# Designing a minibinder against the enamine deaminase RidA

The target is the enamine deaminase RidA from Gammaproteobacteria: MGTGCAVSADSRKPIEFFASGLDKPYSDAVRVGDVLYLSGQVGIRPDGSIPAGIKAQTRLAMENLSSAVAQQGGSMDDVFKCTVMLADMATWSDFNDIYVTFFTPGQRPARSSFATNGMAFGLLVEVVCLAHVPQ

The starting binder, our first parent, is: MEVEEMLKALLQVRSIKDGNRYEVTFEDSDGKEKTVSFTDEEFIREDGEVSDIRVKVYDNKRKNRYIVMVFVSKGDKFRYFEFIIKR

Folding the sequences together gives this model.
């Protein structure tokens, strides 16, 4: 009778790293058990263009987040924690008007938000989220 | 109408009836054609005409489901809808 895989001294499941290219100094997503750690999402289109204004950039950042979660088999209902970085806290209300539309009312993630000391390339927002996506 | 394709499978919007009813047709990863239909009742009713609609579909064979993501603009208003559909 054959045996299964040998168990090492560290029996935890391996961490899975998901990257779409070799040039990035980071992974697109990392899975630890049932938790998916997503790299920050920004308001950049696939062609590299950046729309003007906080509402358009938030819309795109949240669209990119939804795609990143879906690529890993999850949905936006699986997102339980987000960290929001804004170039300017004055845009917080306009950001929220778009952000909330991506979640089921009553099931919005835990959240921290704060301003940065600016962001590169005219970026106004970055959203970093965790999702619970059982295998 | 502008349609953005985001998945490996070819996704097409075949028709949008009168701006109040939408049909999304896509080809899944096995080559099967699927259609999702939705109306204003599934969106927050808003004055104005739909100015943009984009659809992304992810075919998850392991979980036996499609995740259909719909992004709709009416003037300055934006709405996101997500449908989880059995394969």
């Amino acid at each position: 009778m054959g045996t299964g895989c040998a168990v090492s001294a560290d029996s935890r499941k391996p961490i899975e790293f998901f990257a779409s290219g070799l040039d990035k100094p980071y992974s697109d997503a990392v899975r630890v058990g049932d938790v998916l750690y997503l790299s920050g999402q920004v308001g950049i289109r696939p062609d590299g263009s950046i729309p003007a204004g906080i509402k358009a950039q938030t819309r795109l950042a949240m669209e990119n987040l939804s795609s990143a979660v879906a690529q890993q088999g999850g949905s936006m209902d699986d997102v339980f924690k987000c960290t929001v970085m804004l170039a300017d806290m004055a845009t917080w209300s306009d950001f929220n008007d778009i952000y909330v539309t991506f979640f089921t009312p009553g099931q919005r993630p835990a959240r921290s938000s704060f301003a940065t000391n600016g962001m590169a390339f005219g970026l106004l927002v970055e959203v970093v989220c965790l999702a619970h996506v059982p295998q | 109408m502008e349609v953005e394709e985001m998945l490996k499978a070819l996704l097409q919007v075949r028709s949008i009836k009168d701006g109040n009813r939408y049909e999304v047709t896509f080809e899944d990863s096995d080559g099967k054609e699927k259609t999702v239909s939705f109306t204003d009742e599934e969106f927050i009713r808003e004055d104005g005409e739909v100015s943009d609609i984009r659809v992304k579909v992810y075919d998850n064979k392991r979980k036996n489901r499609y995740i259909v993501m719909v992004f709709v603009s009416k003037g300055d208003k934006f709405r996101y809808f997500e449908f989880i559909i059995k394969r």

Every structure and outcome here comes from computation, and none has been measured in an experiment.

1. We begin on the binder's fifth strand with Arg65Ser and Met69Thr. Arg65 hydrogen-bonds to the backbone of target Gly73, and Met69 lies against the target's helical Ser66 and Ala70. Predicted affinity falls sharply, and the mutant has no reliable placement on RidA. Both new side chains may be too short to reach the old partners, though we cannot separate their effects.

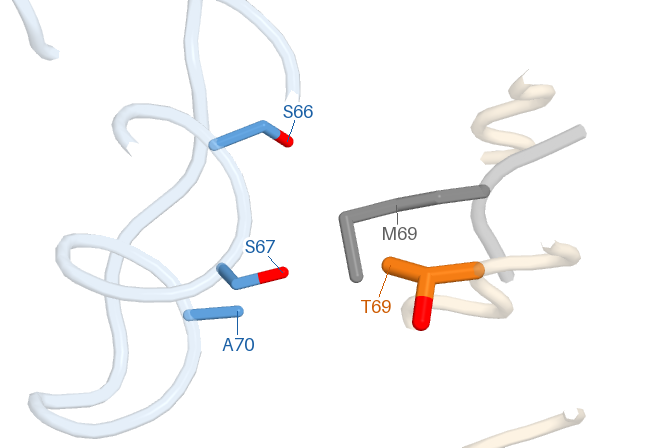
Met69Thr is shown beside target Ser66, Ser67 and Ala70, with the old side chain gray, the new one orange and target residues blue. Throughout, dashed lines are the polar contacts of just the one model drawn; some don't hold up in repeat predictions, and the text doesn't count them.

2. Next come Tyr58Ser, Arg65His and Tyr80Ile. Tyr58 covers target Ser67, Ala70 and Gln71, Arg65 bonds to target Gly73, and Tyr80 meets target Ser66, Met76 and Phe102. This is a far poorer predicted binder, with an uncertain position. Removing two aromatic rings plausibly strips away much of the packing surface.

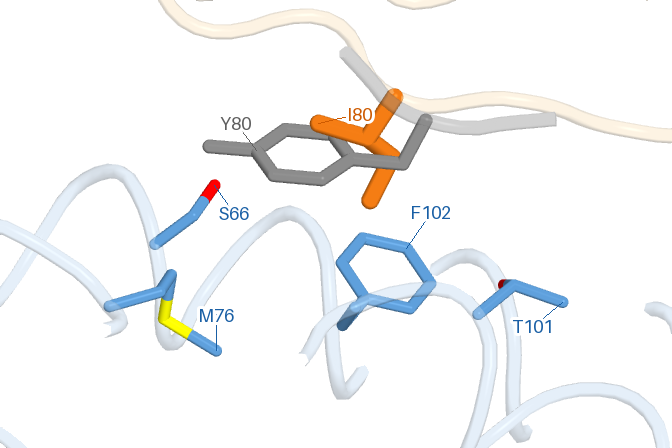
Tyr80Ile, overlaid on the parent's pose, appears with target Ser66, Met76 and Phe102.

3. Phe78Lys is a single substitution on the sixth strand, where the ring touches target Arg59, Ile98 and Phe102. The modelled interface deteriorates greatly, leaving no trustworthy contacts. Lysine probably suits this spot badly, since it gives up aromatic packing and brings a positive charge near the target's arginine.

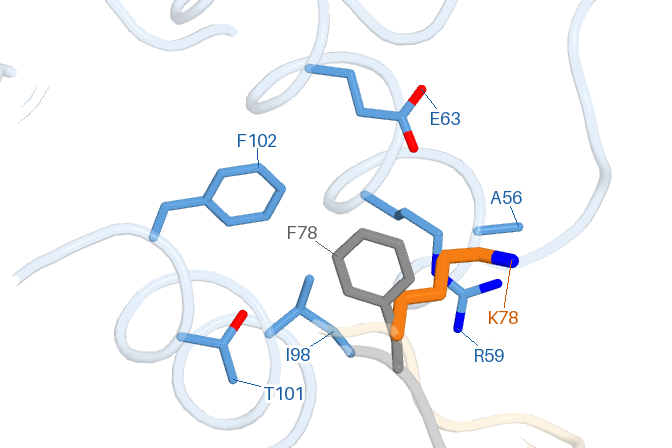
Phe78Lys is superimposed on the parent's pose near target Arg59, Ile98 and Phe102.

4. Now consider Met69Tyr alone, replacing the flexible side chain that rests on target Ser66 and Ala70. Predicted affinity falls, and the binding arrangement becomes uncertain. A rigid, bulky ring may be hard to accommodate so close to the target helix.

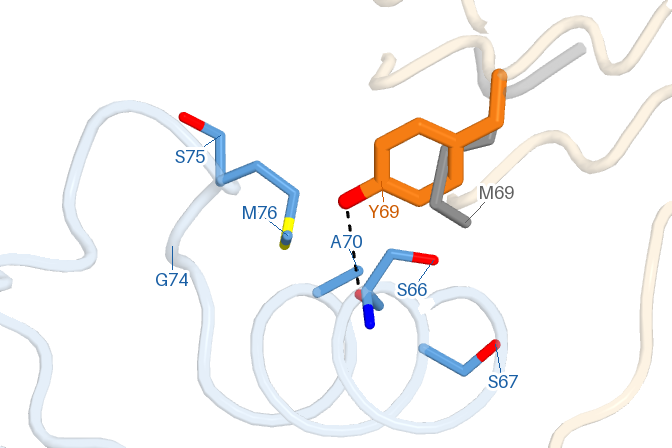
Met69Tyr is drawn with target Ser66, Ala70 and Met76.

5. This mutant combines Ser73Trp, Phe78Glu and Tyr80Asp. Binder Ser73 only grazes target Arg59, while both rings contact target Phe102 and its surroundings. The result is a much poorer predicted binder that finds no clear placement. Burying two carboxylates against a hydrophobic patch is probably costly, although the tryptophan could also contribute.

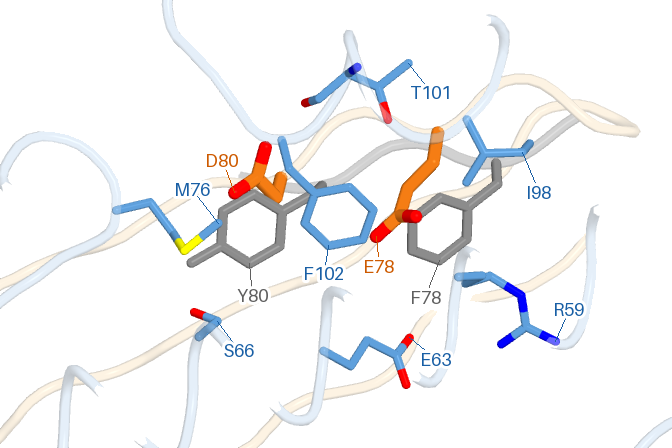
Phe78Glu and Tyr80Asp appear alongside target Arg59, Met76, Ile98 and Phe102.

6. Glu4His and Arg62Met alter loop residues without lasting target contacts, and Tyr80Arg replaces the ring against target Ser66, Met76 and Phe102. Predicted affinity drops steeply, and the new contacts cannot be assigned. The likeliest cause is a charge placed on that largely nonpolar patch, but the loop substitutions are not ruled out.

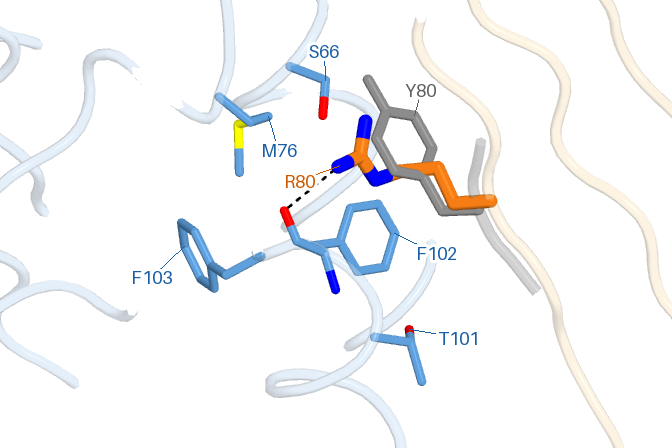
Tyr80Arg is shown among target Ser66, Met76 and Phe102.

7. Here we take Arg54Met, Tyr80Phe and Glu82Trp together. Arg54 forms a salt bridge with target Glu63, Tyr80 sits by target Met76 and Phe102, and Glu82 touches target Ser75 and hydrogen-bonds to the Met76 backbone. The modelled interface deteriorates severely, with no dependable geometry. Losing two polar anchors seems more consequential than losing the tyrosine hydroxyl, though this mutant cannot establish that.

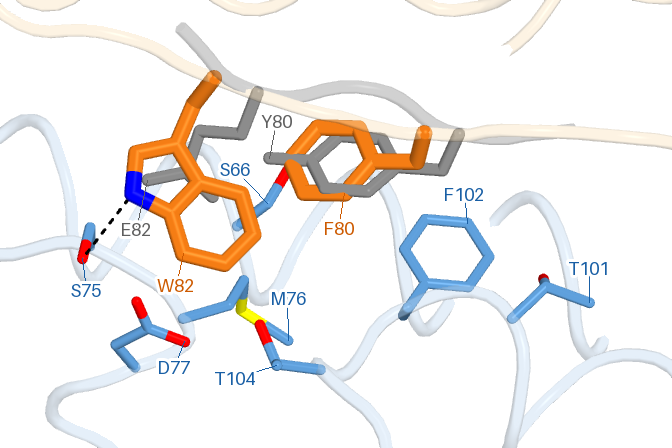
Tyr80Phe and Glu82Trp are drawn near target Ser75, Met76 and Phe102.

8. What about Phe71Tyr, Ser73Gln and Phe78Met? Phe71 lies against target Glu63 and Phe102, Ser73 brushes target Arg59, and Phe78 meets target Arg59, Ile98 and Phe102. The mutant is a poorer predicted binder, and its placement is unresolved. Methionine may replace a flat ring only imperfectly, and the added hydroxyl at position 71 may lack a partner.

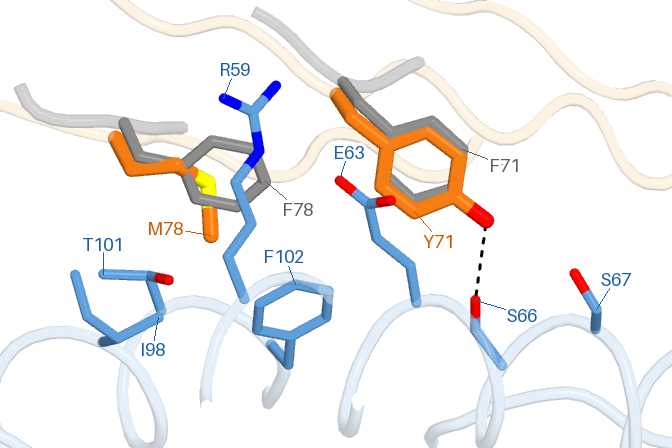
Phe78Met and Phe71Tyr appear with target Arg59, Glu63 and Phe102.

9. Arg62Asn changes a loop residue with no regular partner, while Phe78Thr replaces the ring beside target Ile98 and Phe102. We see a large fall in predicted affinity and no well-defined complex. Small, polar threonine probably cannot fill the ring's space, although it is not tested alone.

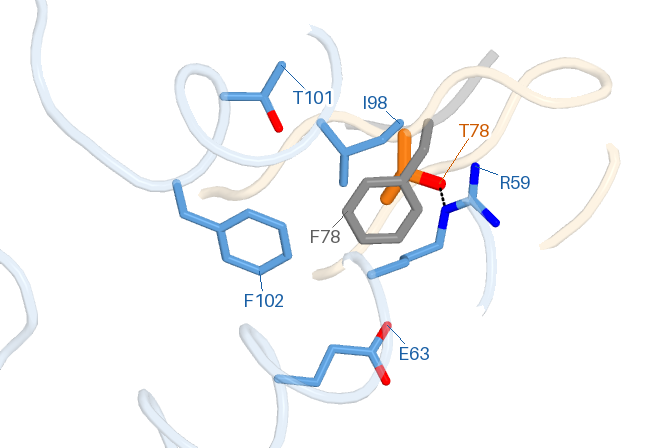
Phe78Thr is shown next to target Arg59, Ile98 and Phe102.

10. We turn to Glu4Lys, Lys63Glu and Phe71His. Glu4 has no consistent contact, Lys63 hydrogen-bonds to the backbone of target Pro134, and Phe71 touches target Glu63 and Phe102. The modelled interface deteriorates badly, and its contacts become unreliable. The more polar ring, either charge reversal, or some combination could be responsible.

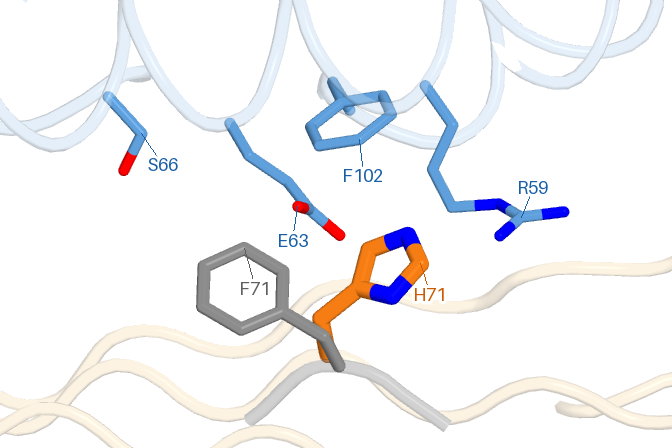
Phe71His is drawn beside target Glu63, Ser66 and Phe102.

11. Phe71His now pairs with Phe78Glu, changing two rings that share target Phe102 from neighbouring strands. Predicted affinity is far lower, and no convincing arrangement emerges. The two phenylalanines probably form a continuous nonpolar surface that histidine and glutamate cannot reproduce.

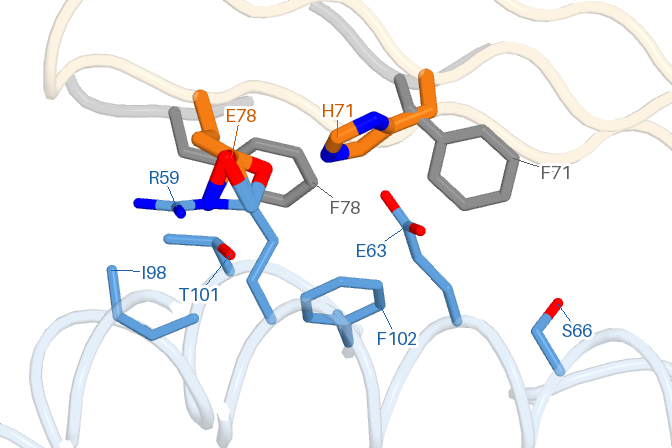
Phe78Glu and Phe71His appear near target Arg59, Glu63 and Phe102.

12. Take Arg65Asn, Phe71Tyr and Asp76Tyr. Arg65 reaches the backbone of target Gly73, Phe71 rests on target Glu63 and Phe102, and Asp76 has no persistent partner. This makes a much poorer predicted binder, without a settled position. Asparagine's shorter reach or the extra hydroxyl at position 71 could explain it, but no substitution is isolated.

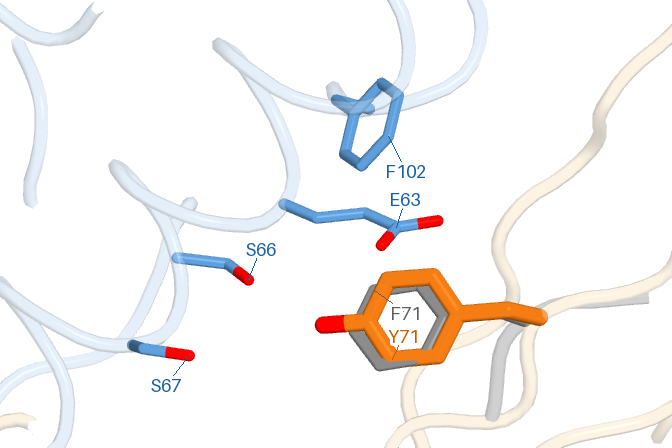
Phe71Tyr, placed on the parent's pose, is shown with target Glu63, Ser66 and Phe102.

13. Val3Glu and Glu4Ser lie in the loop near the binder's amino terminus, where neither original residue holds a target contact. The modelled interface improves greatly, and this mutant becomes the parent. Glu3 now rests against target Gln72. Ser4 hydrogen-bonds to the backbone of target Ala70, and both touches target Gln71 and bonds with it backbone to backbone. Elsewhere, binder Asp52 gains a salt bridge to target Arg59, while binder Asn60 and Asp76 meet target Gly73 and Lys55, respectively. A small serine may let the loop approach and fasten to the end of the target helix, though the credit belongs to the pair.

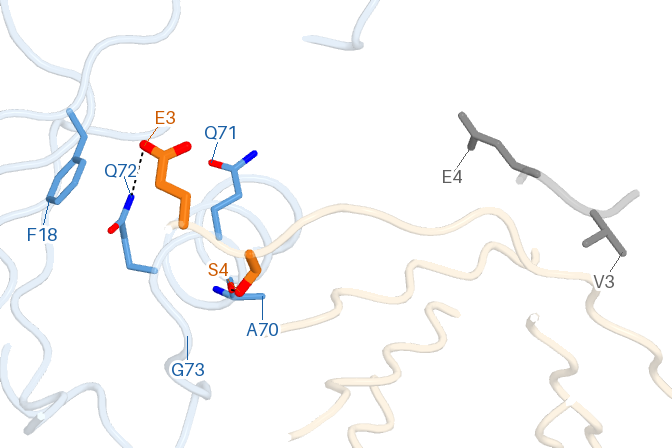
Glu4Ser and Val3Glu are shown with target Phe18, Ala70, Gln71 and Gln72, with the old binder overlaid on the new pose.

14. On this parent we try Lys63Ile and Asp76Trp, both in loops. Lys63 bonds to the backbone of target Pro134, and Asp76 touches target Lys55. Predicted affinity falls a long way, and the complex is no longer well defined. Isoleucine's side chain cannot donate that hydrogen bond, and tryptophan may crowd its surroundings, so either could matter.

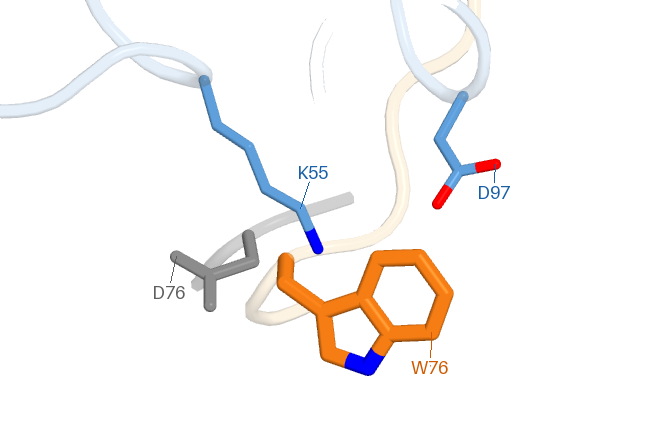
Asp76Trp is drawn with target Lys55 and Asp97.

15. Next are Asp52Glu, Met69Asn and Tyr80Phe. Asp52 pairs with target Arg59, Met69 lies on target Ser66 and Ala70, and Tyr80 contacts target Ser66, Met76 and Phe102. The mutant is a better predicted binder, and all three substitutions carry forward. Phe80 keeps the same partners, Asn69 only skims the methionine's, and Glu52 loses the salt bridge. Binder Tyr58 gains a hydrogen bond to target Ser67, binder Lys63 and Glu82 gain packing against target Gly73 and Met76, respectively, and binder Asp76 leaves target Lys55. A less polar ring and a smaller residue at position 69 may let the sheet settle more comfortably, but the contacts give no clear explanation.

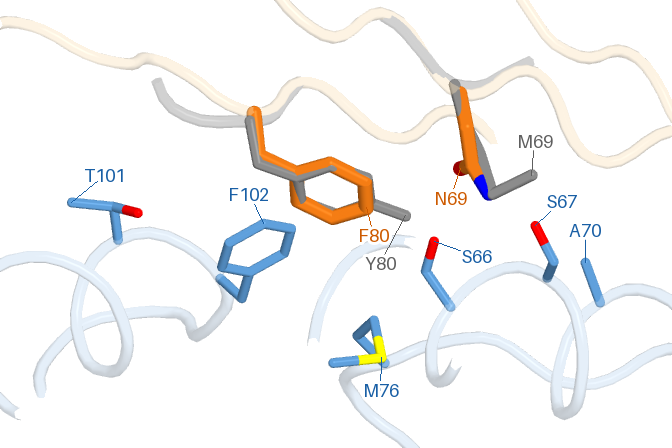
Tyr80Phe and Met69Asn appear beside target Ser66, Ala70, Met76 and Phe102.

16. Tyr58Phe removes just a hydroxyl from the fourth strand, where the tyrosine hydrogen-bonds to target Ser67 and lies against both it and target Ala70. Predicted affinity rises, giving us a new parent. Phe58 retains the packing without the hydrogen bond, and binder Ser4 gains a further backbone hydrogen bond to target Gln71. The ring seems to be the useful part, and the hydroxyl's bond may not repay the cost of taking it out of water.

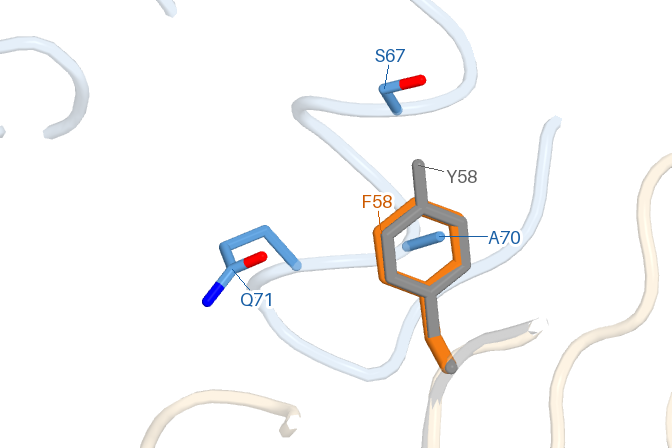
Tyr58Phe is shown against target Ser67, Ala70 and Gln71.

17. Now we combine Thr25Ser, Glu52Asp and Arg62Lys. The first two strand positions have no stable target contacts, while Arg62 touches target Gln135 and sits near the like charge of target Arg31. Predicted affinity is essentially unchanged, so the parent stays. None of the new residues holds a contact, and Asp52 does not recover its salt bridge. Relief of repulsion may offset the lost packing, or these positions may simply matter little.

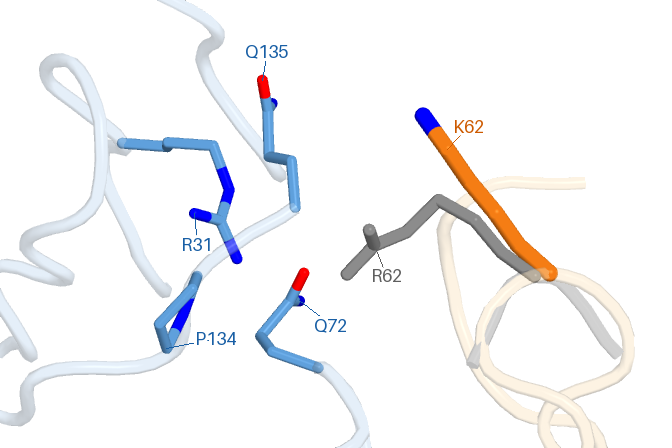
Arg62Lys is drawn near target Arg31 and Gln135.

The best design is mutant 16, a far better predicted binder than the start. It carries Val3Glu, Glu4Ser, Asp52Glu, Tyr58Phe, Met69Asn and Tyr80Phe.

Its sequence is: MEESEMLKALLQVRSIKDGNRYEVTFEDSDGKEKTVSFTDEEFIREDGEVSEIRVKVFDNKRKNRYIVNVFVSKGDKFRFFEFIIKR

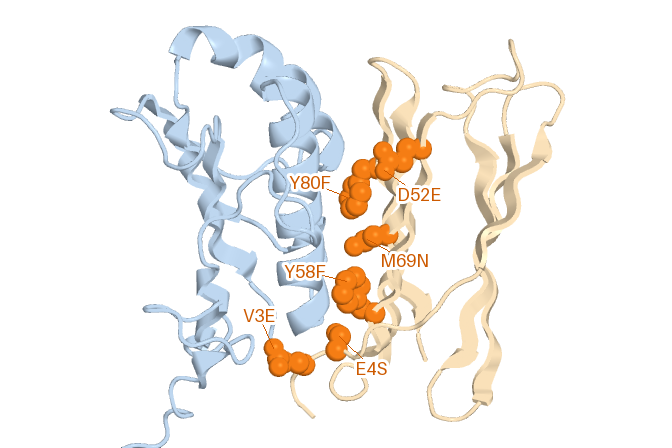
The whole final complex has the target in pale blue, the binder in pale orange and the side chains that differ from the start as orange spheres.

So what does RidA want from a binder? The predictions favor a sheet that lays aromatic rings on its helices. Binder Phe71, Phe78 and Phe80 gather around target Phe102, while binder Phe58 covers target Ser67 and Ala70. Single substitutions support phenylalanine over tyrosine at position 58 and over lysine at position 78. The evidence at positions 71 and 80 comes only from combinations.

Around those rings, the predictions favor polar side chains, many of which reach the target's backbone. Binder Ser4 bonds to target Ala70 and Gln71, and binder Lys63, Arg65 and Glu82 bond to target Pro134, Gly73 and Met76, respectively. Binder Glu3 and Lys56 add hydrogen bonds to target Gln72 and Ser67, and binder Arg54 forms a salt bridge with target Glu63. None of these is tested alone, but the largest gain comes when Glu3 and Ser4 together bring the amino-terminal loop into the interface.

The predictions disfavor charged or small residues at binder positions 78 and 80, more polar rings at 71, and a bulky ring at 69, where asparagine is tolerated. Mutants that replace binder Arg54, Lys63, Arg65 or Glu82 also fare poorly, always alongside other substitutions, so the favored course is to keep those polar anchors around the aromatic core.